Side-chain swaps in a minibinder against galactokinase

The target is galactokinase: MSLKEKTQSLFANAFGYPATHTIQAPGRVNLIGEHTDYNDGFVLPCAIDYQTVISCAPRDDRKVRVMAADYENQLDEFSLDAPIVAHENYQWANYVRGVVKHLQLRNNSFGGVDMVISGNVPQGAGLSSSASLEVAVGTVLQQLYHLPLDGAQIALNGQEAENQFVGCNCGIMDQLISALGKKDHALLIDCRSLGTKAVSMPKGVAVVIINSNFKRTLVGSEYNTRREQCETGARFFQQPALRDVTIEEFNAVAHELDPIVAKRVRHILTENARTVEAASALEQGDLKRMGELMAESHASMRDDFEITVPQIDTLVEIVKAVIGDKGGVRMTGGGFGGCIVALIPEELVPAVQQAVAEQYEAKTGIKETFYVCKPSQGAGQC

We start from this 64-residue minibinder: SIIDELRAILRKLNWIEHDVKQALKASGGDDTINNAHFRVQVAIYLLSQKLEEEEEKERRRRGR

Backbone model:
């Protein structure tokens, strides 16, 4: 049973009438461009074939009713005519409540809605299950009530809900790619302008994601430290963001910066350049150059941004030994554990999977999780 | 030119967005400041789209 069929059936059972719409929004993986999004820089993600699905219908009143199929059919209900506050017990509800609150704060006029939500985006893997939910909910209201919002504005609302209502400090990439992804393409995203350029994915190349399953405490504080160090760098150059600093300006005065801040700045500046070049390499089908850029990005994250861990570096080394110069592999996501991403010729995927299965647990004591994904379409009716 | 004017406006808006974001952080997430920040973000988005359209027209006029 598809998520569409599941949510449609549960909707009818829970609410006693058929859903009128079914909306999906995908998870994502970033191919290159890490920590650049909150620096107004560039990212190169694709949407993946894991998604949040919502069957829904408008109501005649101003009540919102939401059932989370994945949490034992827990039900949340709230009024659009009262202040929207956090749910005391259901954290999943806070993503929904946050999106709805922030749509109201933006003076959007809409009525009530019934929703049933189910998804298959792996949670805790850095594949953006929260962003896919936020974008799916925003798209539901946009579609049902014809709100004057495009995908980028839905993404901005989702980011705001995550940052201000849920209390996580995220960049915009996850929401943008979930809203705007294009089947068989990555998107080069300008995180300041929200402009996108679709980049064709080469035929015969798999997107492979491997979760290290390494977990660290205090990841949020390390992430905030990196943001603050980047902000310190931007202030040193008297710019609103590191996006506005050239590599030449940096190189001229790098020795005047705090050494740690200088390393962070160097990562952002060079990562922005690598991301733009990677989009060109990928469009041309140049997997060798793409692989070189991914390797350079990984080394920068390890040495300059200092966000890898030995378990991640081990996974990258195992995959690199199999694929050589025929593809690329790097850490993906915010760091301190999580996943790697690889672009691998389809014929090499079994050999990569075997090598990882044979070596990773033996070297680290941790069993990995292996995903083969396809670049997928962004949010919309399904 | 309209391209030069849009670029100048966007430079100013980028600084305004930065400053409003700092005020939002200092306020602990005040709803009014948050709403203002969102409107600045939308302005940047819309004018950036317009700038891209004008730059594309100019590229096409020059015979590509």
């Amino acid at each position: 049973m598809s998520l569409k069929e599941k949510t449609q059936s549960l909707f009818a059972n829970a609410f006693g009438y058929p859903a009128t719409h079914t909306i999906q929004a995908p998870g994502r993986v970033n191919l290159i461009g890490e920590h650049t999004d909150y620096n107004d820089g560039f990212v190169l993600p694709c949407a993946i074939d894991y998604q949040t699905v919502i069957s829904c219908a408008p109501r005649d009143d101003r009540k919102v009713r939401v059932m989370a199929a994945d949490y034992e059919n827990q039900l949340d209900e709230f009024s659009l005519d009262a202040p929207i506050v956090a749910h005391e017990n259901y954290q999943w509800a806070n993503y929904v409540r946050g999106v709805v609150k922030h749509l109201q704060l933006r003076n959007n006029s809409f009525g009530g809605v019934d929703m049933v939500i189910s998804g298959n985006v792996p949670q805790g893997a850095g594949l953006s299950s929260s962003a896919s939910l936020e974008v799916a909910v925003g798209t539901v209201l946009q579609q049902l009530y014809h709100l004057p919002l495009d995908g980028a504005q839905i993404a901005l609302n989702g980011q705001e809900a995550e940052n201000q209502f849920v209390g996580c400090n995220c960049g915009i990439m996850d929401q943008l790619i979930s809203a705007l992804g294009k089947k068989d393409h990555a998107l080069l995203i300008d995180c300041r302008s929200l402009g996108t350029k679709a980049v064709s994915m080469p035929k015969g190349v798999a997107v492979v994601i491997i979760n290290s399953n390494f977990k660290r405490t205090l990841v949020g504080s390390e992430y905030n430290t990196r943001r603050e160090q980047c902000e310190t760098g931007a202030r040193f150059f008297q710019q609103p963001a590191l996006r506005d600093v050239t590599i030449e300006e940096f190189n001229a005065v790098a020795h005047e910066l705090d050494p740690i801040v200088a390393k962070r700045v160097r990562h952002i500046l060079t990562e922005n350049a690598r991301t733009v070049e990677a989009a060109s390499a990928l469009e041309q089908g140049d997997l060798k150059r793409m692989g070189e850029l991914m390797a350079e990005s990984h080394a920068s994250m390890r040495d300059d941004f200092e966000i890898t861990v030995p378990q991640i570096d081990t996974l990258v080394e195992i995959v690199k030994a199999v694929i050589g110069d025929k593809g690329g592999v790097r850490m993906t996501g915010g760091g301190f554990g999580g996943c790697i991403v690889a672009l691998i010729p389809e014929e090499l995927v079994p050999a990569v999977q075997q090598a990882v299965a044979e070596q990773y647990e033996a070297k680290t004591g941790i069993k990995e999780t292996f995903y083969v994904c396809k670049p997928s379409q962004g949010a919309g009716q399904c | 030119s309209i391209i030069d004017e849009l670029r100048a406006i966007l430079r100013k808006l980028n600084w305004i967005e930065h400053d409003v974001k700092q005020a939002l952080k200092a306020s602990g997430g005040d709803d009014t400041i948050n709403n203002a920040h969102f409107r600045v973000q939308v302005a940047i988005y819309l004018l950036s789209q317009k700038l891209e359209e004008e730059e594309e027209k100019e590229r096409r006029r020059r015979g590509r």

Two binder helices meet the site. The first lies against target Arg192 and the loop from Gln238 to Pro240. The second runs from target Lys101 and Arg106, past Glu160 and Leu156, to Asp150 and Ser193. Nothing here has been measured: the structures and all effects on binding come from computation. Each variant applies its swaps to the binder's best sequence so far, the working design, and is compared with it.

1. We begin with p.Asn14Val, in the first helix, where asparagine rests against target Arg192. Predicted affinity increases, so we keep the swap. Valine holds that contact and adds target Pro240, while binder Asp31 gains contact with target Leu105. A small nonpolar group probably suits the proline ring and the arginine's hydrocarbon stem.

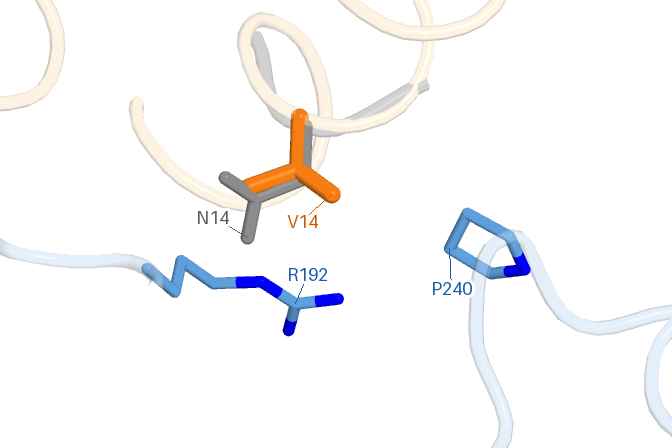
The p.Asn14Val swap beside target Arg192 and Pro240, with the old side chain gray, the new one orange and target residues blue. Dashes in these pictures mark polar contacts in a single prediction; the text goes by what most predictions agree on, which may be fewer bonds.

2. Further along that helix, p.Lys21Arg replaces a lysine with no lasting target contact. The calculation favors it, and it joins the working design. Arginine finds no steady partner either. Binder Phe38 now touches target Asn157, but the contacts offer no clear explanation.

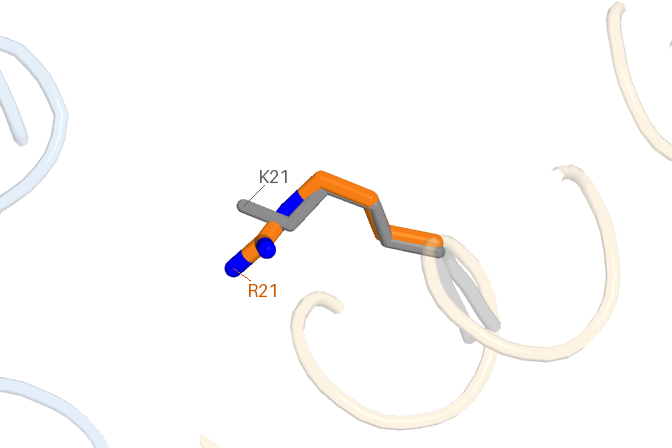
The p.Lys21Arg swap, with no target residue near enough to draw.

3. In the second helix, p.Phe38Tyr alters a ring lying against target Arg106, Leu156 and Asn157. The swap is predicted to be neutral, so phenylalanine stays. Tyrosine trades Asn157 for Glu160 and hydrogen-bonds to the target backbone at Gln153. That bond may only repay the cost of taking the hydroxyl out of water.

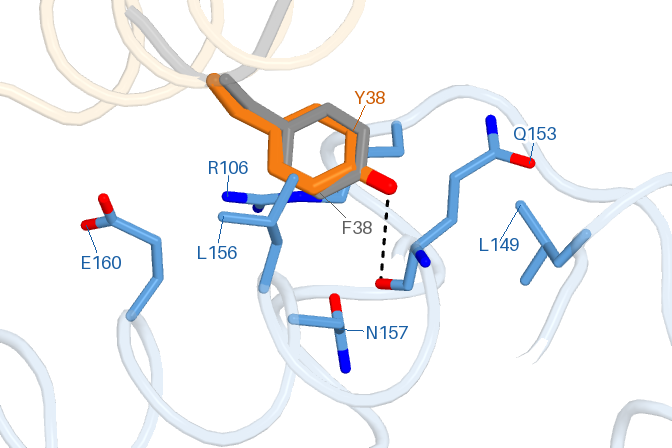
The p.Phe38Tyr swap among target Arg106, Gln153, Leu156, Asn157 and Glu160.

4. With p.Gln49Met we change a glutamine that only grazes target Ser193, Leu194 and Gly195. Predicted affinity is essentially unchanged, and we keep glutamine. Methionine settles against Gly195, which presumably offers too little surface to matter.

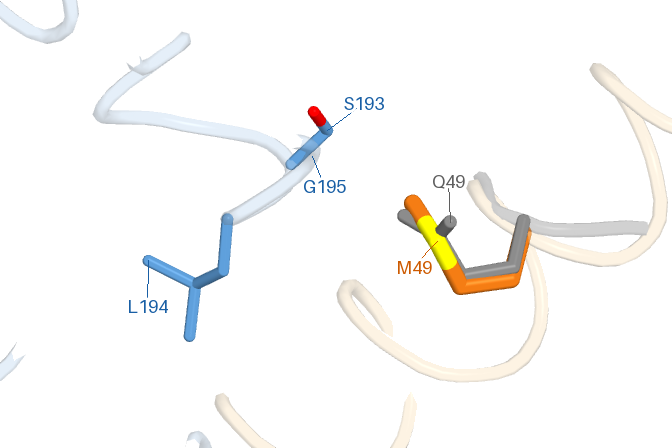
The p.Gln49Met swap near target Ser193, Leu194 and Gly195.

5. Now take p.Phe38Lys + p.Ser48Tyr, replacing the ring on target Arg106, Leu156 and Asn157 and a serine against target Ser193. This variant is expected to be a weaker binder and is dropped. Lysine hydrogen-bonds to target His102 but leaves Leu156, while tyrosine adds target Arg192. Binder Asp31 and Asn35 lose target Leu105. Lost aromatic packing is a plausible cause, though either swap could be responsible.

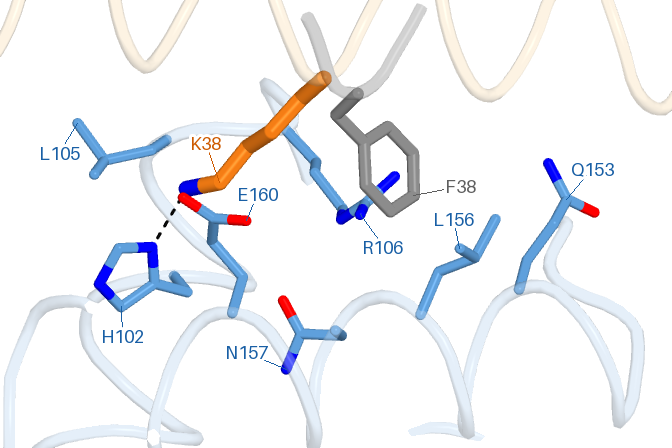
The p.Phe38Lys swap, with target residues including His102, Arg106, Leu156 and Glu160.

6. In p.Leu24Phe + p.Phe38Trp, we enlarge the first-helix leucine touching target Gln164, and the ring beside target Arg106 and Leu156. The pair is disfavored by the calculation and set aside. Phe24 has no stable contact, and Trp38 keeps Arg106 but loses Leu156. Binder Asp31 also loses its salt bridge to target Lys101. The extra bulk may unseat this end of the interface.

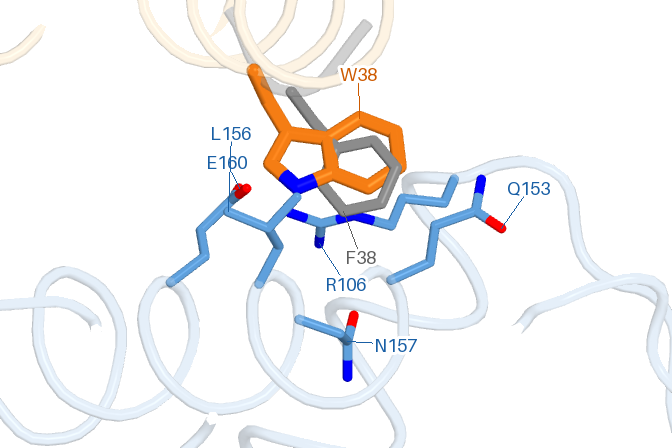
The p.Phe38Trp swap, with target Arg106, Gln153, Leu156, Asn157 and Glu160.

7. Next, p.Ser48Asp changes only the serine that meets target Ser193. It is predicted to weaken binding, so serine remains. Aspartate keeps the contact and even forms a hydrogen bond there. That bond probably cannot compensate for partly burying a charge.

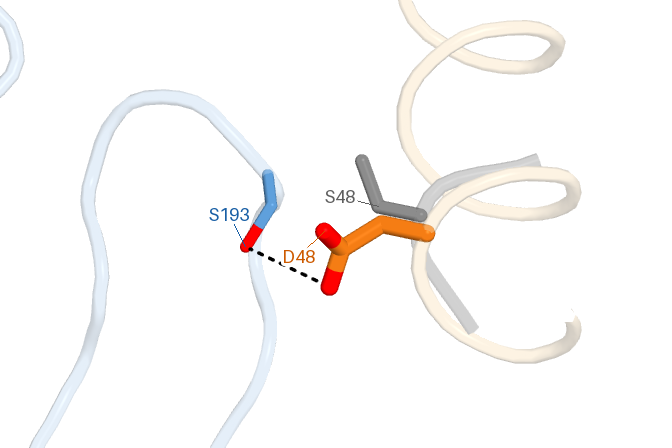
The p.Ser48Asp swap next to target Ser193.

8. Consider p.Asn34Glu + p.Tyr45Phe, both in the second helix. The asparagine touches target Glu160, while the tyrosine lies on target Ala152 and Leu194 and hydrogen-bonds to Asp150. Predicted affinity decreases, and we retain neither swap. Glu34 hydrogen-bonds to target His102 but brings its negative charge close to Glu160. Phe45 preserves the packing without the hydrogen bond. Repulsion, the missing hydroxyl, or both could explain the result.

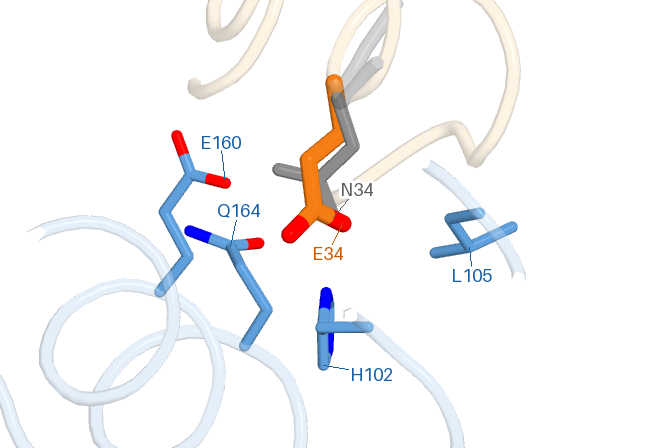
The p.Asn34Glu swap among target His102, Leu105, Glu160 and Gln164.

9. The variant p.Leu24Ile + p.Phe38Tyr revisits the leucine on target Gln164 and the ring on target Arg106, Leu156 and Asn157. We expect about equal binding, so the working design stands. Isoleucine merely brushes Gln164, and tyrosine retains Arg106 and Leu156. Since tyrosine alone was predicted to be neutral, close packing at position 24 seems dispensable.

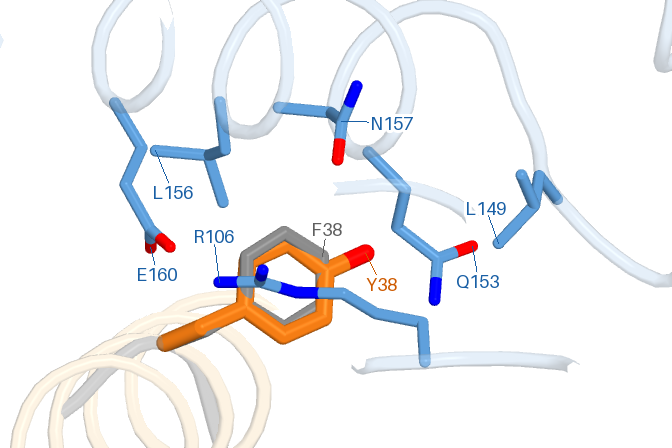
The p.Phe38Tyr swap, with target Arg106, Leu149, Gln153, Leu156, Asn157 and Glu160.

10. With p.Leu24Ile + p.Asn34Gln, we alter the residues touching target Gln164 and Glu160, respectively. The calculation shows no clear preference, and neither is adopted. Isoleucine again makes only glancing contact, and glutamine moves from Glu160 to Gln164. A longer uncharged amide apparently just exchanges one neighbor for another.

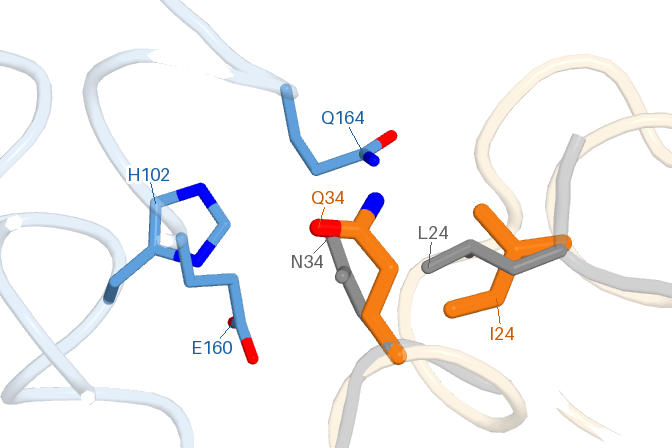
The p.Asn34Gln and p.Leu24Ile swaps, with target His102, Glu160 and Gln164.

11. Next comes p.Val14Ser + p.Asn34Lys, replacing the valine on target Arg192 and Pro240 and the asparagine on target Glu160. The pair is predicted to be strongly deleterious and is discarded. The binder shifts position. Serine hydrogen-bonds to Arg192, and lysine lies against target Gln164 without pairing with Glu160. Binder Arg21 and Arg39 form salt bridges to target Glu231 and Glu160, but binder Asp31 and Asn35 lose their hold on the target's Lys101–Leu105 stretch. The new ion pairs seem a poor substitute for the original seating, though we cannot tell which swap disturbs it.

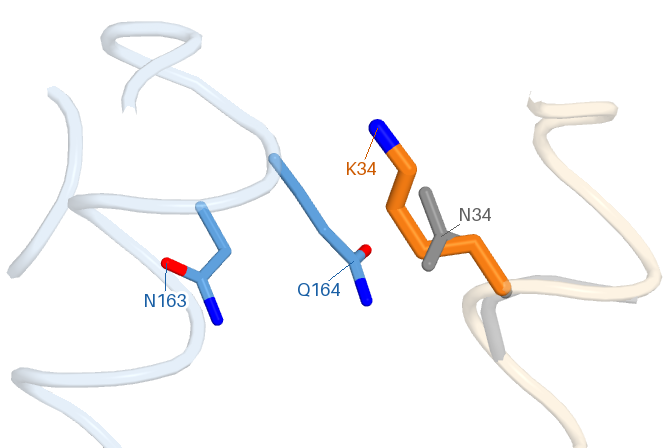
The p.Asn34Lys swap near target Asn163 and Gln164, with the earlier binder superposed on the new pose.

12. Early in the first helix, p.Arg11Lys changes an arginine with no persistent target partner. Predicted affinity holds level, and arginine stays. Lysine has no partner either and carries the same charge, so the target probably sees little difference.

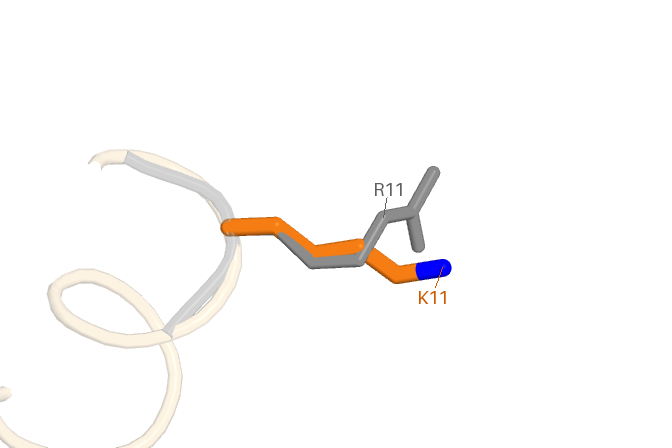
The p.Arg11Lys swap, with no target residue within drawing range.

13. In the second helix, we try p.Asp31Trp + p.Asn35Arg. The aspartate pairs with target Lys101 and touches Leu105, whose backbone hydrogen-bonds to the asparagine. These swaps are predicted to weaken binding and go no further. Tryptophan lies against target His102, Leu105 and Gln164, while Arg35 only skims the surface. Binder Arg39 picks up a backbone bond to Leu105, but that and the new packing apparently cannot replace the original polar links.

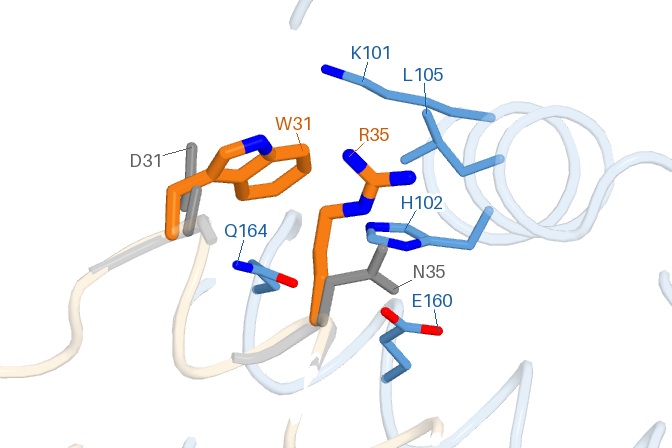
The p.Asp31Trp + p.Asn35Arg swaps near target Lys101, His102, Leu105, Glu160 and Gln164, with the earlier binder overlaid on the new pose.

14. Midway along that helix, p.Gln41Lys replaces a glutamine resting on target Leu156. The predicted effect is neutral, so we keep glutamine. Lysine maintains the packing and hydrogen-bonds to target Gln159, while binder Asp31 loses target Leu105. The gain and loss may cancel.

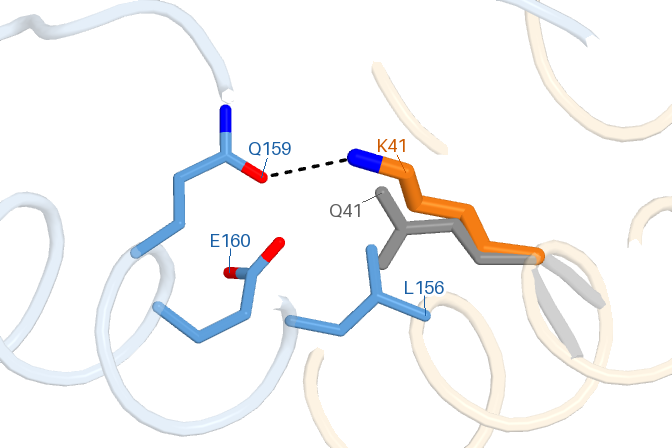
The p.Gln41Lys swap beside target Leu156, Gln159 and Glu160.

15. With p.Asn34Thr + p.Arg39Ile, we replace the asparagine on target Glu160 and an arginine that only brushes target Leu105 and Arg106. This variant is expected to be a stronger binder and becomes the working design. Threonine fits against target Leu105, Glu160 and Gln164, hydrogen-bonding to the last; isoleucine makes no lasting contact. Threonine's methyl and hydroxyl may suit this mixed surface, and removing a positive charge near Arg106 may also help. We cannot divide the credit.

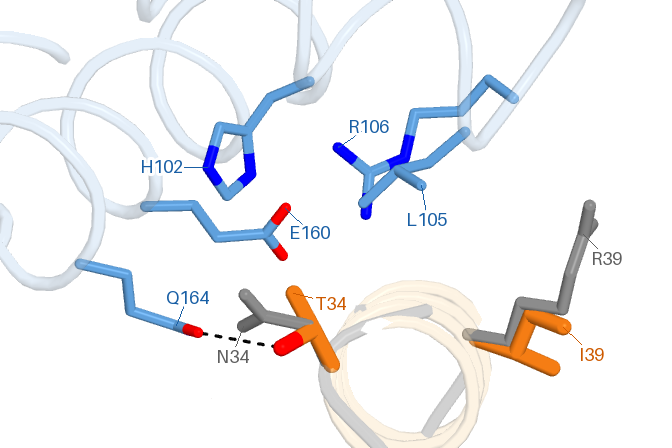
The p.Asn34Thr + p.Arg39Ile swaps, with target His102, Leu105, Arg106, Glu160 and Gln164.

16. In the second helix, p.Ile44Val trims a side chain touching target Arg192. Predicted affinity hardly moves, and isoleucine stays. Valine keeps the contact, suggesting the extra carbon matters little. Binder Glu17 also comes near the like-charged target Asp40.

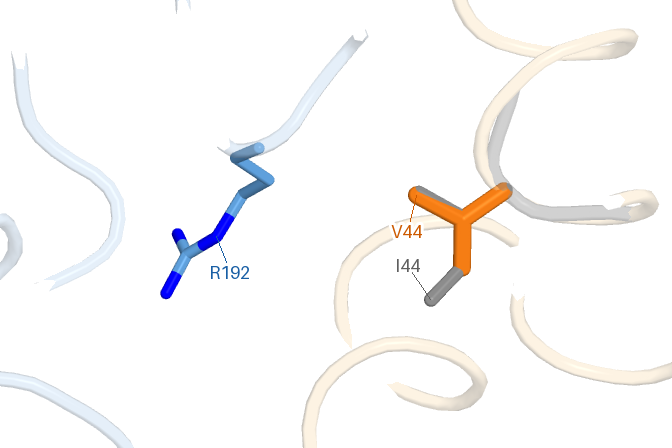
The p.Ile44Val swap beside target Arg192.

The best design carries p.Asn14Val + p.Lys21Arg + p.Asn34Thr + p.Arg39Ile. It is expected to bind far more strongly than the starting design, and its interface is modelled with confidence.

Here is its sequence: SIIDELRAILRKLVWIEHDVRQALKASGGDDTITNAHFIVQVAIYLLSQKLEEEEEKERRRRGR

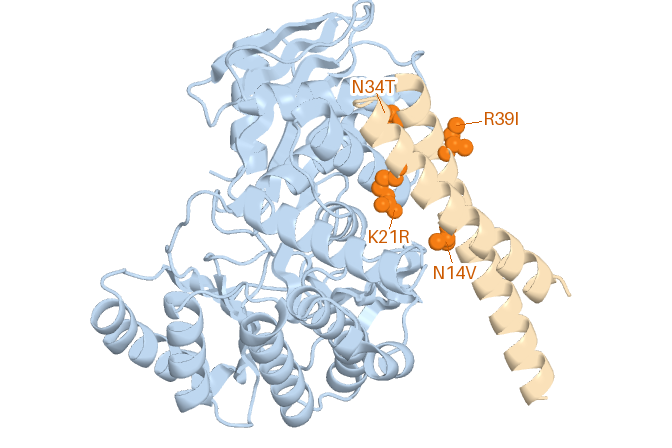
The final complex, with the target pale blue, the binder pale orange and side chains that differ from the start as orange spheres.

So what does this target want? On the binder's first helix, the predictions favor a small nonpolar residue at 14, against target Arg192 and Pro240. Arginine is preferred at 21, for unclear reasons. Binder Trp15 and His18 also contact the target's Pro240 loop, and Lys25 pairs with target Glu231, but none of these was varied.

On the second helix, the predictions favor phenylalanine or tyrosine at 38, covering target Arg106 and Leu156, and serine over aspartate at 48. Evidence from paired swaps supports threonine at 34 with isoleucine at 39. It also supports keeping Asp31 for target Lys101, Asn35 for the target backbone at Leu105, and Tyr45 for target Asp150 and the nonpolar patch beside it.

The calculations suggest avoiding charge at 34, lysine or tryptophan at 38, and large aromatics at 24, 31 and 48, though each was tried only alongside another swap. Throughout, an added hydrogen bond or salt bridge is no guarantee of higher predicted affinity.